# Editing a minibinder against a bleomycin resistance protein

The target is a bleomycin resistance protein from Gammaproteobacteria. Its binding site consists mostly of loops, with some helix and strand residues, and mixes nonpolar side chains with charged ones.

Target sequence: MNDLVPILRSFDERLATRFYIDYLGGEELFRHRFDETAPLYLGLTLCGFEIHLSEHHGDATPGSAIRLKVTNLDTLYRTLQQKSYRNARPSIIDQPWARDLPILDPFGNRIIFSEPLVPE

Starting binder, 65 residues: GRTYRYRFNIKGKDYTDLEAAAKALRKESDDDVIEIYQAIAEFEASSESTREVTVPGATVILEAN

This is the structural model for those sequences.
């Protein structure tokens, strides 16, 4: 069974956990730091996807975008509308092939939750 | 690839280390620190050789070789 794990650039552990865990509802899987002064590599789950956040320069291009195909986007949308994160009010955007909920993280990465339209 | 150099002036004191600059700036709010991180990400994704960013309490010079 093949799988995919995106690696995104992070600059700050505290802001990363506030956004990905506290706001988006993710869970930490592991963390790795070579020593106390080294860059952090953080593994987490989000909506059933494994995602890594790296403070190492060169592990990821800053300002990346990932599209996460989800079911029941309306439940996620409603949950985020009940939370407060820097006065964010993300909106669902209708596309011909999907409904998209794009959200910007503190580091310039775009996380696009996408519910594909079901073909008949 | 490209190499990057950052210079921060925070309340008149100079920093070249991002972690140290973020600690010095963060005592009042996260918004200024987030603005700096997003500016760094945008600069690194661009082909610009330099960019100057001003936030409350700090001036930041971003350079690339």
């Amino acid at each position: 069974m093949n799988d995919l794990v995106p690696i995104l650039r992070s600059f700050d552990e505290r802001l990363a956990t506030r956004f990905y865990i506290d706001y988006l509802g993710g869970e930490e899987l592991f963390r790795h730091r070579f020593d106390e002064t080294a860059p952090l590599y953080l593994g987490l789950t989000l909506c059933g996807f494994e995602i890594h956040l790296s403070e190492h320069h060169g592990d990821a291009t800053p300002g990346s975008a990932i599209r996460l195909k989800v079911t029941n986007l309306d439940t996620l949308y409603r949950t985020l509308q009940q939370k407060s994160y820097r006065n964010a009010r993300p909106s669902i955007i209708d596309q011909p092939w999907a409904r998209d909920l794009p959200i910007l993280d503190p580091f310039g990465n775009r996380i696009i939750f996408s519910e594909p339209l079901v073909p008949e | 690839g490209r190499t990057y150099r950052y210079r921060f002036n925070i309340k008149g004191k100079d920093y070249t280390d991002l972690e140290a600059a973020a600690k010095a700036l963060r005592k009042e709010s996260d918004d200024d620190v987030i603005e700096i991180y997003q500016a760094i990400a945008e600069f690194e994704a661009s082909s610009e050789s330099t960019r100057e960013v001003t936030v409350p309490g700090a001036t930041v010079i971003l350079e690339a070789n």

All structures and binding effects described here come from computation, and none has been measured. Each trial edits the incumbent, the best design so far. Edited residues always belong to the binder.

## Trial 1: Arg26→Lys + Ala45→Asn

Arg26, in the binder's first helix, grazes target Asp12, and Ala45, in its second, grazes target Pro62. What do lysine and asparagine do here?

Prediction: Computed binding is about the same, and the incumbent stays. Lys26 brushes target Arg14, while Asn45 hydrogen-bonds to the Pro62 backbone. The effects may be small, or they may cancel.

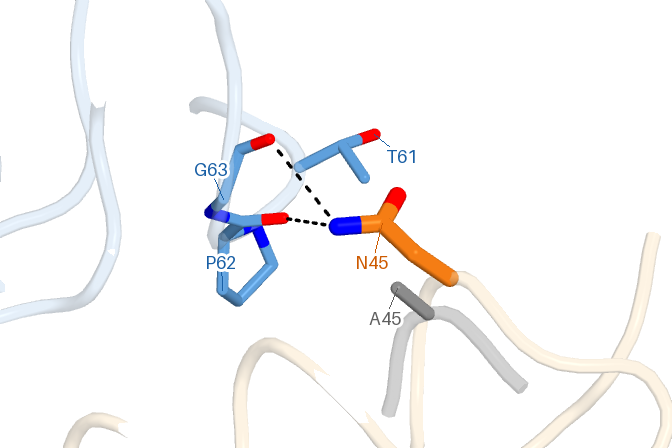
Ala45→Asn beside target Thr61, Pro62 and Gly63, with the old side chain gray, the new one orange and target residues blue. Throughout, dashed lines are the polar contacts of just the one model drawn; the text goes by what most predictions agree on, which may be fewer bonds.

## Trial 2: Asp30→Tyr + Tyr37→Met

In the second helix, Asp30 forms salt bridges with target Arg14 and Arg18 and touches Leu15. Binder Tyr37 lies against target Phe11, Asp12, Leu15 and Phe107, hydrogen-bonding to Asp12. How does replacing both fare?

Prediction: Computed binding goes down sharply, and the variant cannot be placed reliably. Losing the charge pairs, the aromatic packing or both could be responsible.

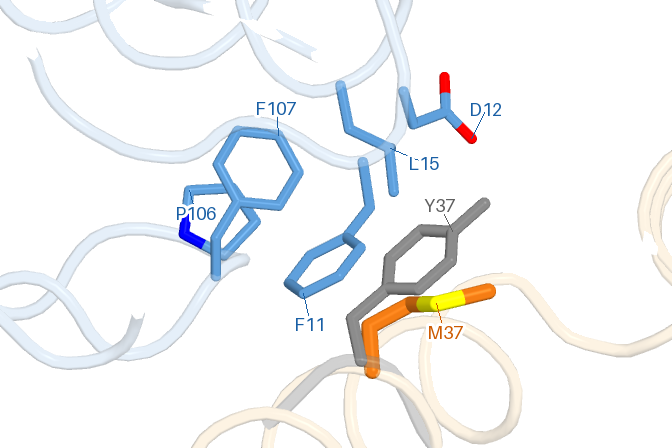
Tyr37→Met, overlaid on the earlier pose, with target Phe11, Asp12, Leu15 and Phe107.

## Trial 3: Ala41→Tyr

Ala41, in the second helix, rests its methyl group against target Pro62. What happens with a large aromatic side chain there?

Prediction: The variant ranks far worse, with no dependable bound structure. Tyrosine is probably too bulky where the helix runs close to the target.

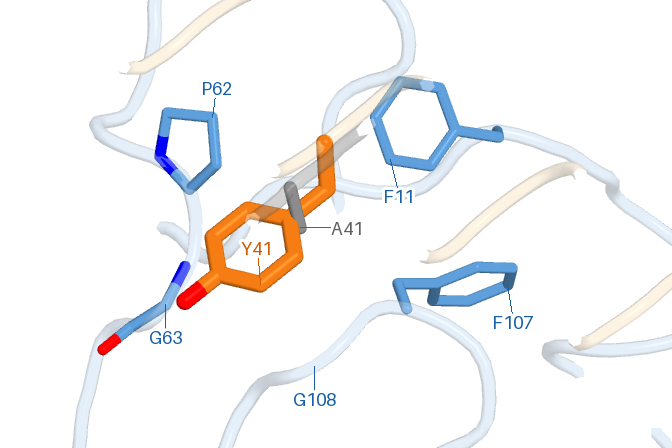
Ala41→Tyr among target Phe11, Pro62, Phe107 and Gly108.

## Trial 4: Asp30→Lys + Asp31→Arg

Binder Asp30 pairs with target Arg14 and Arg18, and its neighbor Asp31 pairs with target Arg86. What follows from reversing both charges?

Prediction: This design is predicted to bind much more weakly, and its placement is uncertain. Positive side chains facing these arginines would likely turn attraction into repulsion, though neither edit is tested alone.

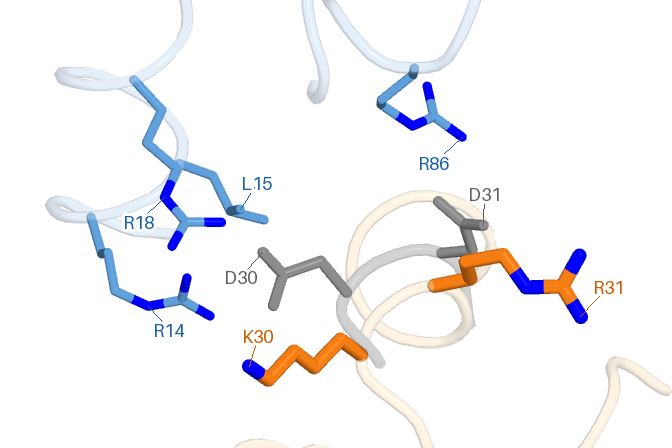
Asp30→Lys + Asp31→Arg, overlaid on the earlier pose, with target Arg14, Leu15, Arg18 and Arg86.

## Trial 5: Tyr4→Leu + Tyr37→Val

Tyr4, in the first strand, contacts target His57, while Tyr37 covers the patch around target Phe11 and Phe107. Can aliphatic side chains stand in for these rings?

Prediction: The pair comes out behind, with no trustworthy pose. Both replacements are hydrophobic but may lack the reach of tyrosine, and valine cannot supply its side-chain hydrogen bond.

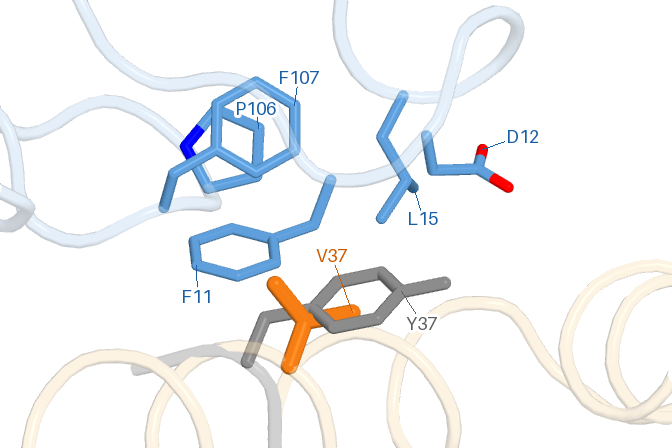
Tyr37→Val facing target Phe11, Asp12, Leu15 and Phe107.

## Trial 6: Arg26→Val + Tyr37→Gly

Arg26 only skims target Asp12, whereas Tyr37 engages both Asp12 and the adjoining nonpolar patch. What does shrinking both do?

Prediction: Computed binding drops steeply, and no reliable complex emerges. Glycine removes the side chain altogether, and both replacements suit helices less well, so packing and helix stability may each suffer.

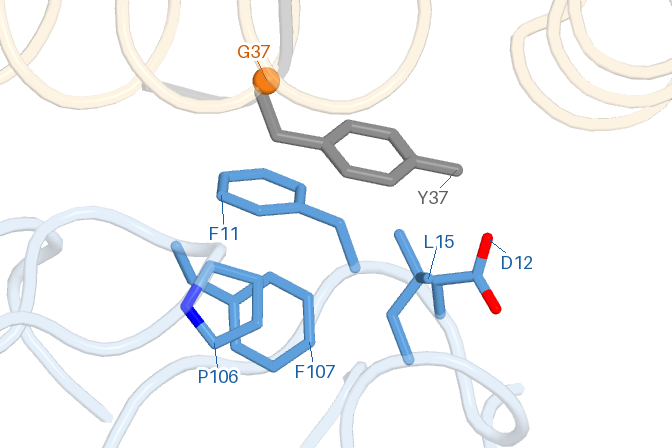
Tyr37→Gly, overlaid on the earlier pose, with target Phe11, Asp12, Leu15 and Phe107.

## Trial 7: Asp31→Trp + Ala45→Met

Asp31 makes a salt bridge to target Arg86, and Ala45 just reaches target Pro62. How do larger, more hydrophobic residues compare?

Prediction: They rank worse, and their contacts cannot be assigned with confidence. The lost charge pair is a plausible cause, but added bulk at either position could contribute.

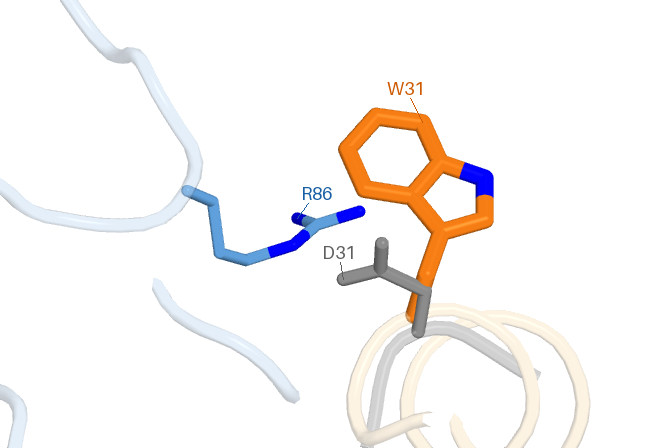
Asp31→Trp next to target Arg86.

## Trial 8: Glu44→Val

Glu44, late in the second helix, forms a salt bridge with target Arg9 and leans on Pro62. What is the effect of a short, uncharged replacement?

Prediction: Computed binding goes up, making this the new incumbent. Val44 only grazes target Thr61 and Pro62, while binder Gln38 gains packing against target Leu104. The salt bridge may not have repaid the cost of stripping water from glutamate, or the helix may now settle differently.

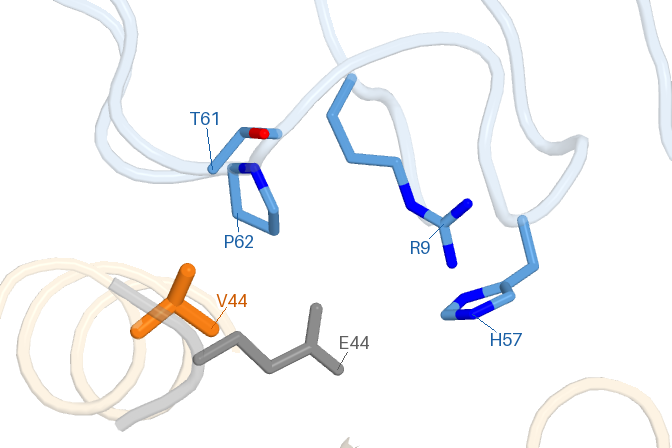
Glu44→Val near target Arg9, His57, Thr61 and Pro62.

## Trial 9: Tyr37→Gln

In this incumbent, Tyr37 still contacts target Phe11, Asp12, Leu15 and Phe107, though without its hydrogen bond. Can polar, flexible glutamine take its place?

Prediction: The variant falls far behind and has no convincing pose. This single edit isolates position 37, suggesting that the largely nonpolar patch needs the broad face of the tyrosine ring.

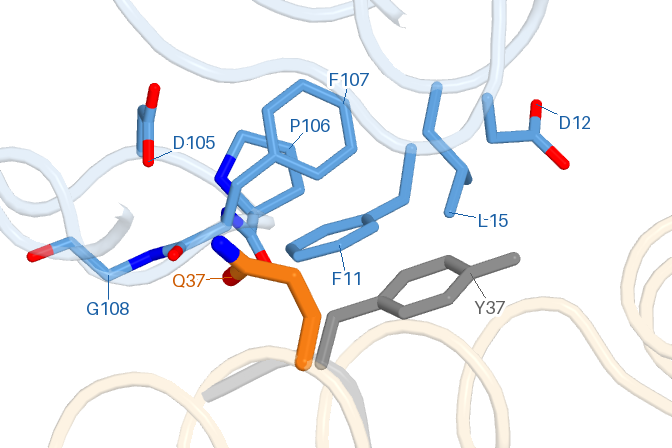
Tyr37→Gln, overlaid on the earlier pose, with target Phe11, Asp12, Leu15 and Phe107.

## Trial 10: Glu19→Gln + Ala45→Asn

Glu19, in the first helix, sits against target Pro39, while Ala45 now lacks a consistent contact. What do two neutral amides bring?

Prediction: The design is predicted to bind more tightly, and both edits are kept. Gln19 lightly touches target Thr37, Ala38, Pro39 and Glu55. Asn45 hydrogen-bonds to the target's Pro62 backbone, and binder Tyr37 regains its bond to Asp12. Removing a negative charge near Glu55 may help, as may the new bonds. Neither edit earns sole credit, and Asn45 brings no net gain alongside Lys26 in trial 1.

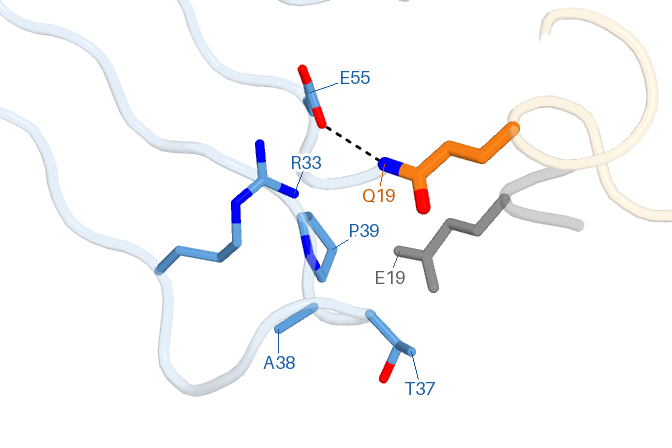
Glu19→Gln near target Arg33, Thr37, Ala38, Pro39 and Glu55.

## Trial 11: Asp31→Tyr

Asp31 retains its salt bridge to target Arg86. Aromatic rings can also associate with arginine, so how does tyrosine compare?

Prediction: Computed binding goes down. Tyr31 lies against Arg86, but that packing apparently does not replace the charge attraction. The result with tryptophan in trial 7 fits this reading.

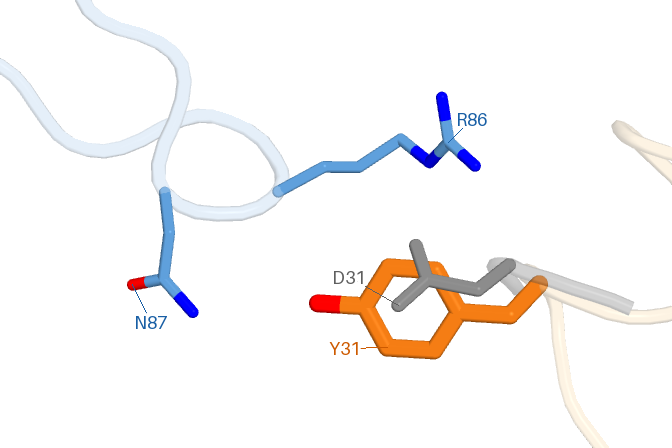
Asp31→Tyr beside target Arg86 and Asn87.

## Trial 12: Leu18→Phe + Ala41→Thr

Leu18, in the first helix, contacts target Phe11, and Ala41 contacts target Pro62. What happens when both grow modestly?

Prediction: The pair comes out ahead and becomes the incumbent. Phe18 stays against Phe11, while Thr41 keeps the Pro62 contact and hydrogen-bonds to the backbone of target Phe107. Binder Arg26 gains a backbone hydrogen bond to target Arg14 but approaches the like charge of target Arg33. Binder Tyr37 loses its bond to Asp12, and Gln38 its packing against Leu104. Ring-to-ring contact, the threonine bond or both may outweigh these costs.

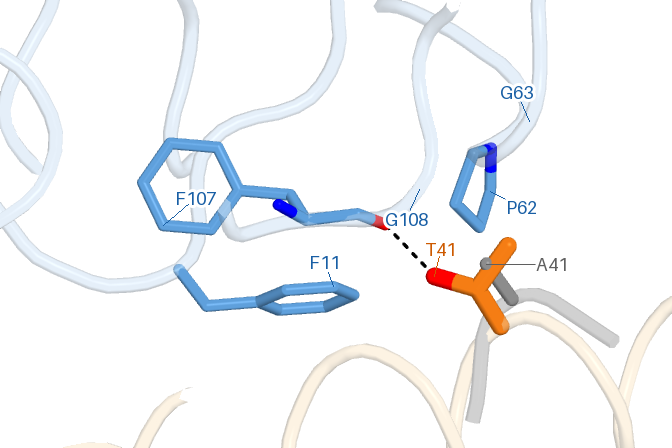
Ala41→Thr among target Phe11, Pro62, Phe107 and Gly108.

## Trial 13: Ile34→Phe

Ile34, in the second helix, nestles among target Leu15, Arg86 and Pro106. Does a larger hydrophobic residue suit this spot?

Prediction: Phenylalanine ranks far worse, leaving the binding geometry unresolved. Its rigid ring probably cannot fit a space that accommodates branched isoleucine.

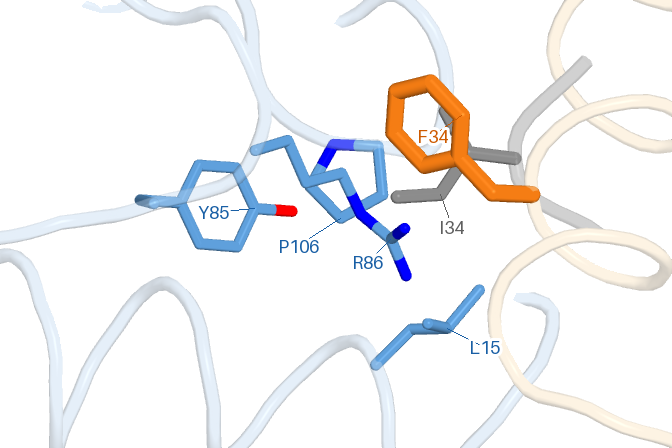
Ile34→Phe with target Leu15, Tyr85, Arg86 and Pro106.

## Trial 14: Tyr37→His + Asn45→Thr

Tyr37 spans target Phe11, Asp12, Leu15 and Phe107, and Asn45 bonds to the target's Pro62 backbone. How do a smaller ring and a shorter polar side chain perform?

Prediction: Much weaker binding is predicted. His37 reaches only Phe11 and Phe107, and Thr45 skims Pro62 without the hydrogen bond. Binder Ile40 also loses contact with Phe11. Binder Gln38 and Thr41 gain packing against target Leu104 and Gly108 respectively, which seems too little to compensate.

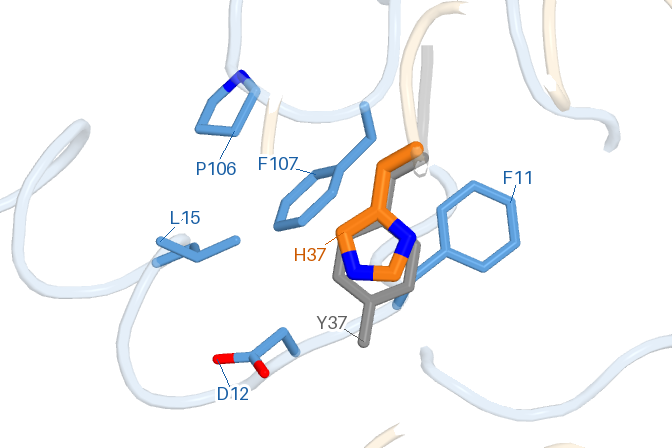
Tyr37→His facing target Phe11, Asp12, Leu15 and Phe107.

## Trial 15: Arg26→Tyr

Arg26 now has a salt bridge to target Asp12 and a backbone hydrogen bond to Arg14, but lies near the target's positive Arg33. What does a neutral ring do here?

Prediction: Computed binding falls heavily, with no reliable pose. The salt bridge may matter more than the nearby repulsion, or tyrosine may fit poorly. Lysine, tolerated in trial 1 on an earlier design, retains both charge and flexibility.

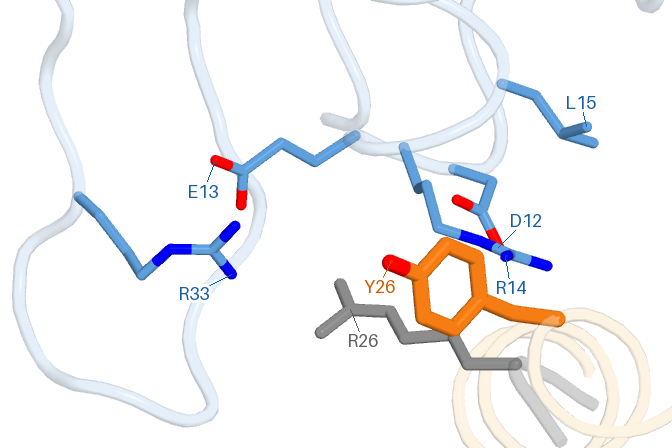
Arg26→Tyr near target Asp12, Arg14 and Arg33.

## Trial 16: Gln19→Asp

Gln19 currently rests against target Pro39. What comes of restoring a negative charge, this time on a shorter side chain?

Prediction: The variant ranks better and takes over as incumbent. Asp19 hydrogen-bonds to target His57, and binder Arg26 adds a salt bridge to target Glu55. Binder Gln38 and Thr41 pick up target Leu104 and Gly108, while Tyr37 and Ile40 lose their packing against target Asp12 and Phe11. Since the original glutamate has the same charge, aspartate's advantage may lie in how its shorter reach positions the carboxylate.

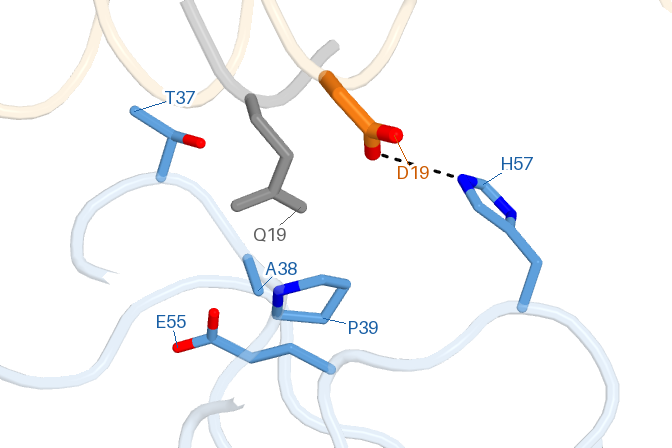
Gln19→Asp near target Pro39, Glu55 and His57.

## Trial 17: Thr41→Ser

Thr41 touches target Pro62 and Gly108 and bonds to the Phe107 backbone. Serine keeps the hydroxyl but lacks the methyl group. Does that matter?

Prediction: Serine comes out behind. The hydrogen bond and Pro62 contact survive, but the Gly108 packing disappears, as does binder Arg26's backbone bond to target Arg14. Threonine's methyl probably fills a small gap.

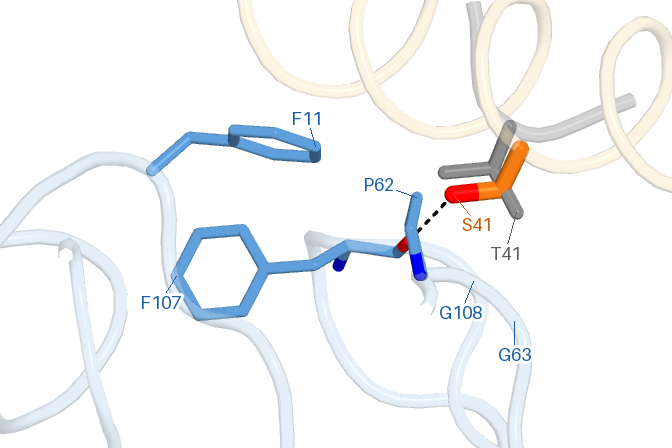
Thr41→Ser among target Pro62, Phe107 and Gly108.

## Trial 18: Gln38→Phe

Gln38, midway along the second helix, contacts target Leu104 and hydrogen-bonds to the backbone of Asp105. How does a nonpolar ring fare?

Prediction: The design ranks far below the incumbent and cannot be confidently positioned. Phenylalanine cannot make the amide's hydrogen bond and may also crowd the target backbone.

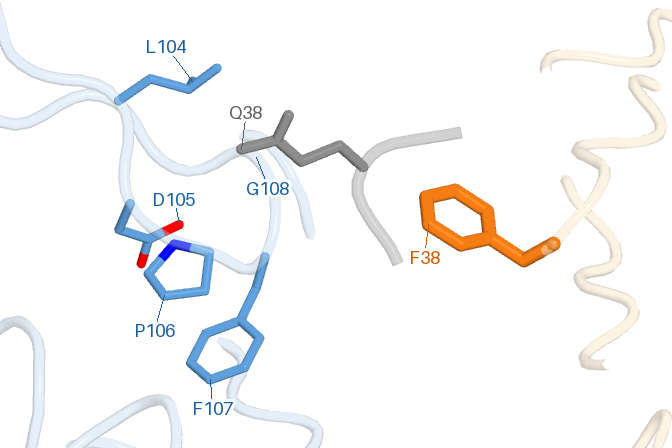
Gln38→Phe, overlaid on the earlier pose, with target Leu104, Asp105 and Pro106.

## Trial 19: Glu28→Ile

Glu28, in the loop between the helices, makes a backbone hydrogen bond to target Arg14. What changes with a branched hydrophobic residue?

Prediction: Computed binding is essentially level, so the edit is not kept. Ile28 has no persistent target contact. Binder Arg26 loses its links to target Arg14 and Glu55, while Asp31 gains packing against target Arg86. The contacts do not readily explain the tie.

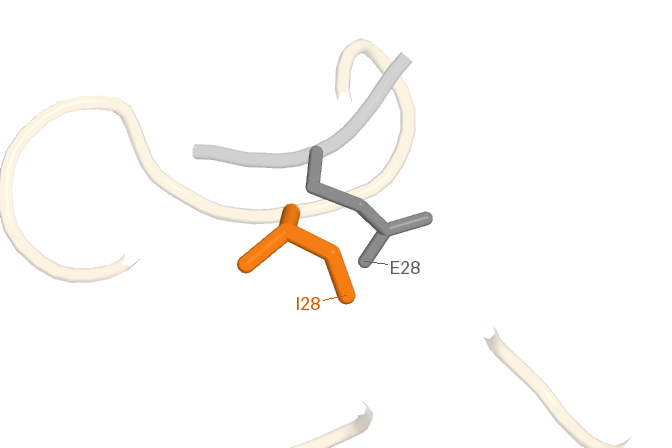
Glu28→Ile, with no target residue close enough to be drawn.

## The resulting design

The best design overall comes from trial 16 and ranks far better than the start, with a confidently predicted interface. Its net edits are Leu18→Phe + Glu19→Asp + Ala41→Thr + Glu44→Val + Ala45→Asn.

Final sequence: GRTYRYRFNIKGKDYTDFDAAAKALRKESDDDVIEIYQAITEFVNSSESTREVTVPGATVILEAN

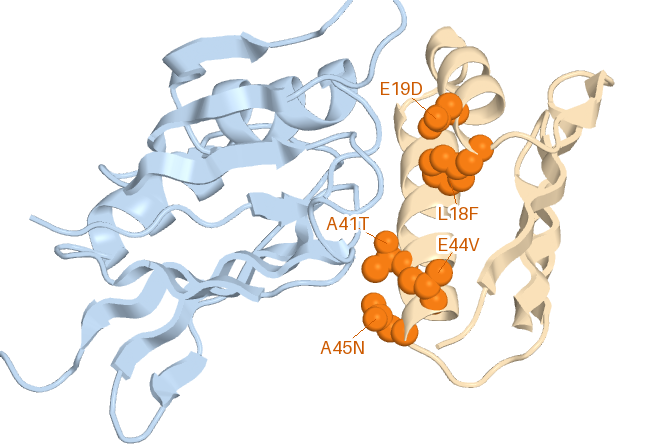
The whole final complex, with the target pale blue, the binder pale orange and side chains that differ from the start as orange spheres.

## What this target wants from a binder

The predictions favor an interface carried by the binder's second helix. At its center, Tyr37 covers target Phe11, Leu15 and Phe107, and Ile34 fits among target Leu15, Arg86 and Pro106. Acidic residues at binder positions 30 and 31 meet the target's arginines. Further along, polar Gln38, Thr41 and Asn45 hydrogen-bond to the target backbone, and valine is preferred over glutamate at 44.

On the first helix, the favored design places Phe18 against target Phe11 and His57, a short acidic Asp19 at His57, and a flexible, positive Arg26 between target Asp12 and Glu55.

The predictions argue against replacing Tyr37 with smaller or nonaromatic residues, removing or reversing the charges at 30 and 31, and introducing aromatic rings at 26, 34, 38 or 41. Position 41 appears especially sensitive to size, with threonine ranking above serine and tyrosine far below alanine.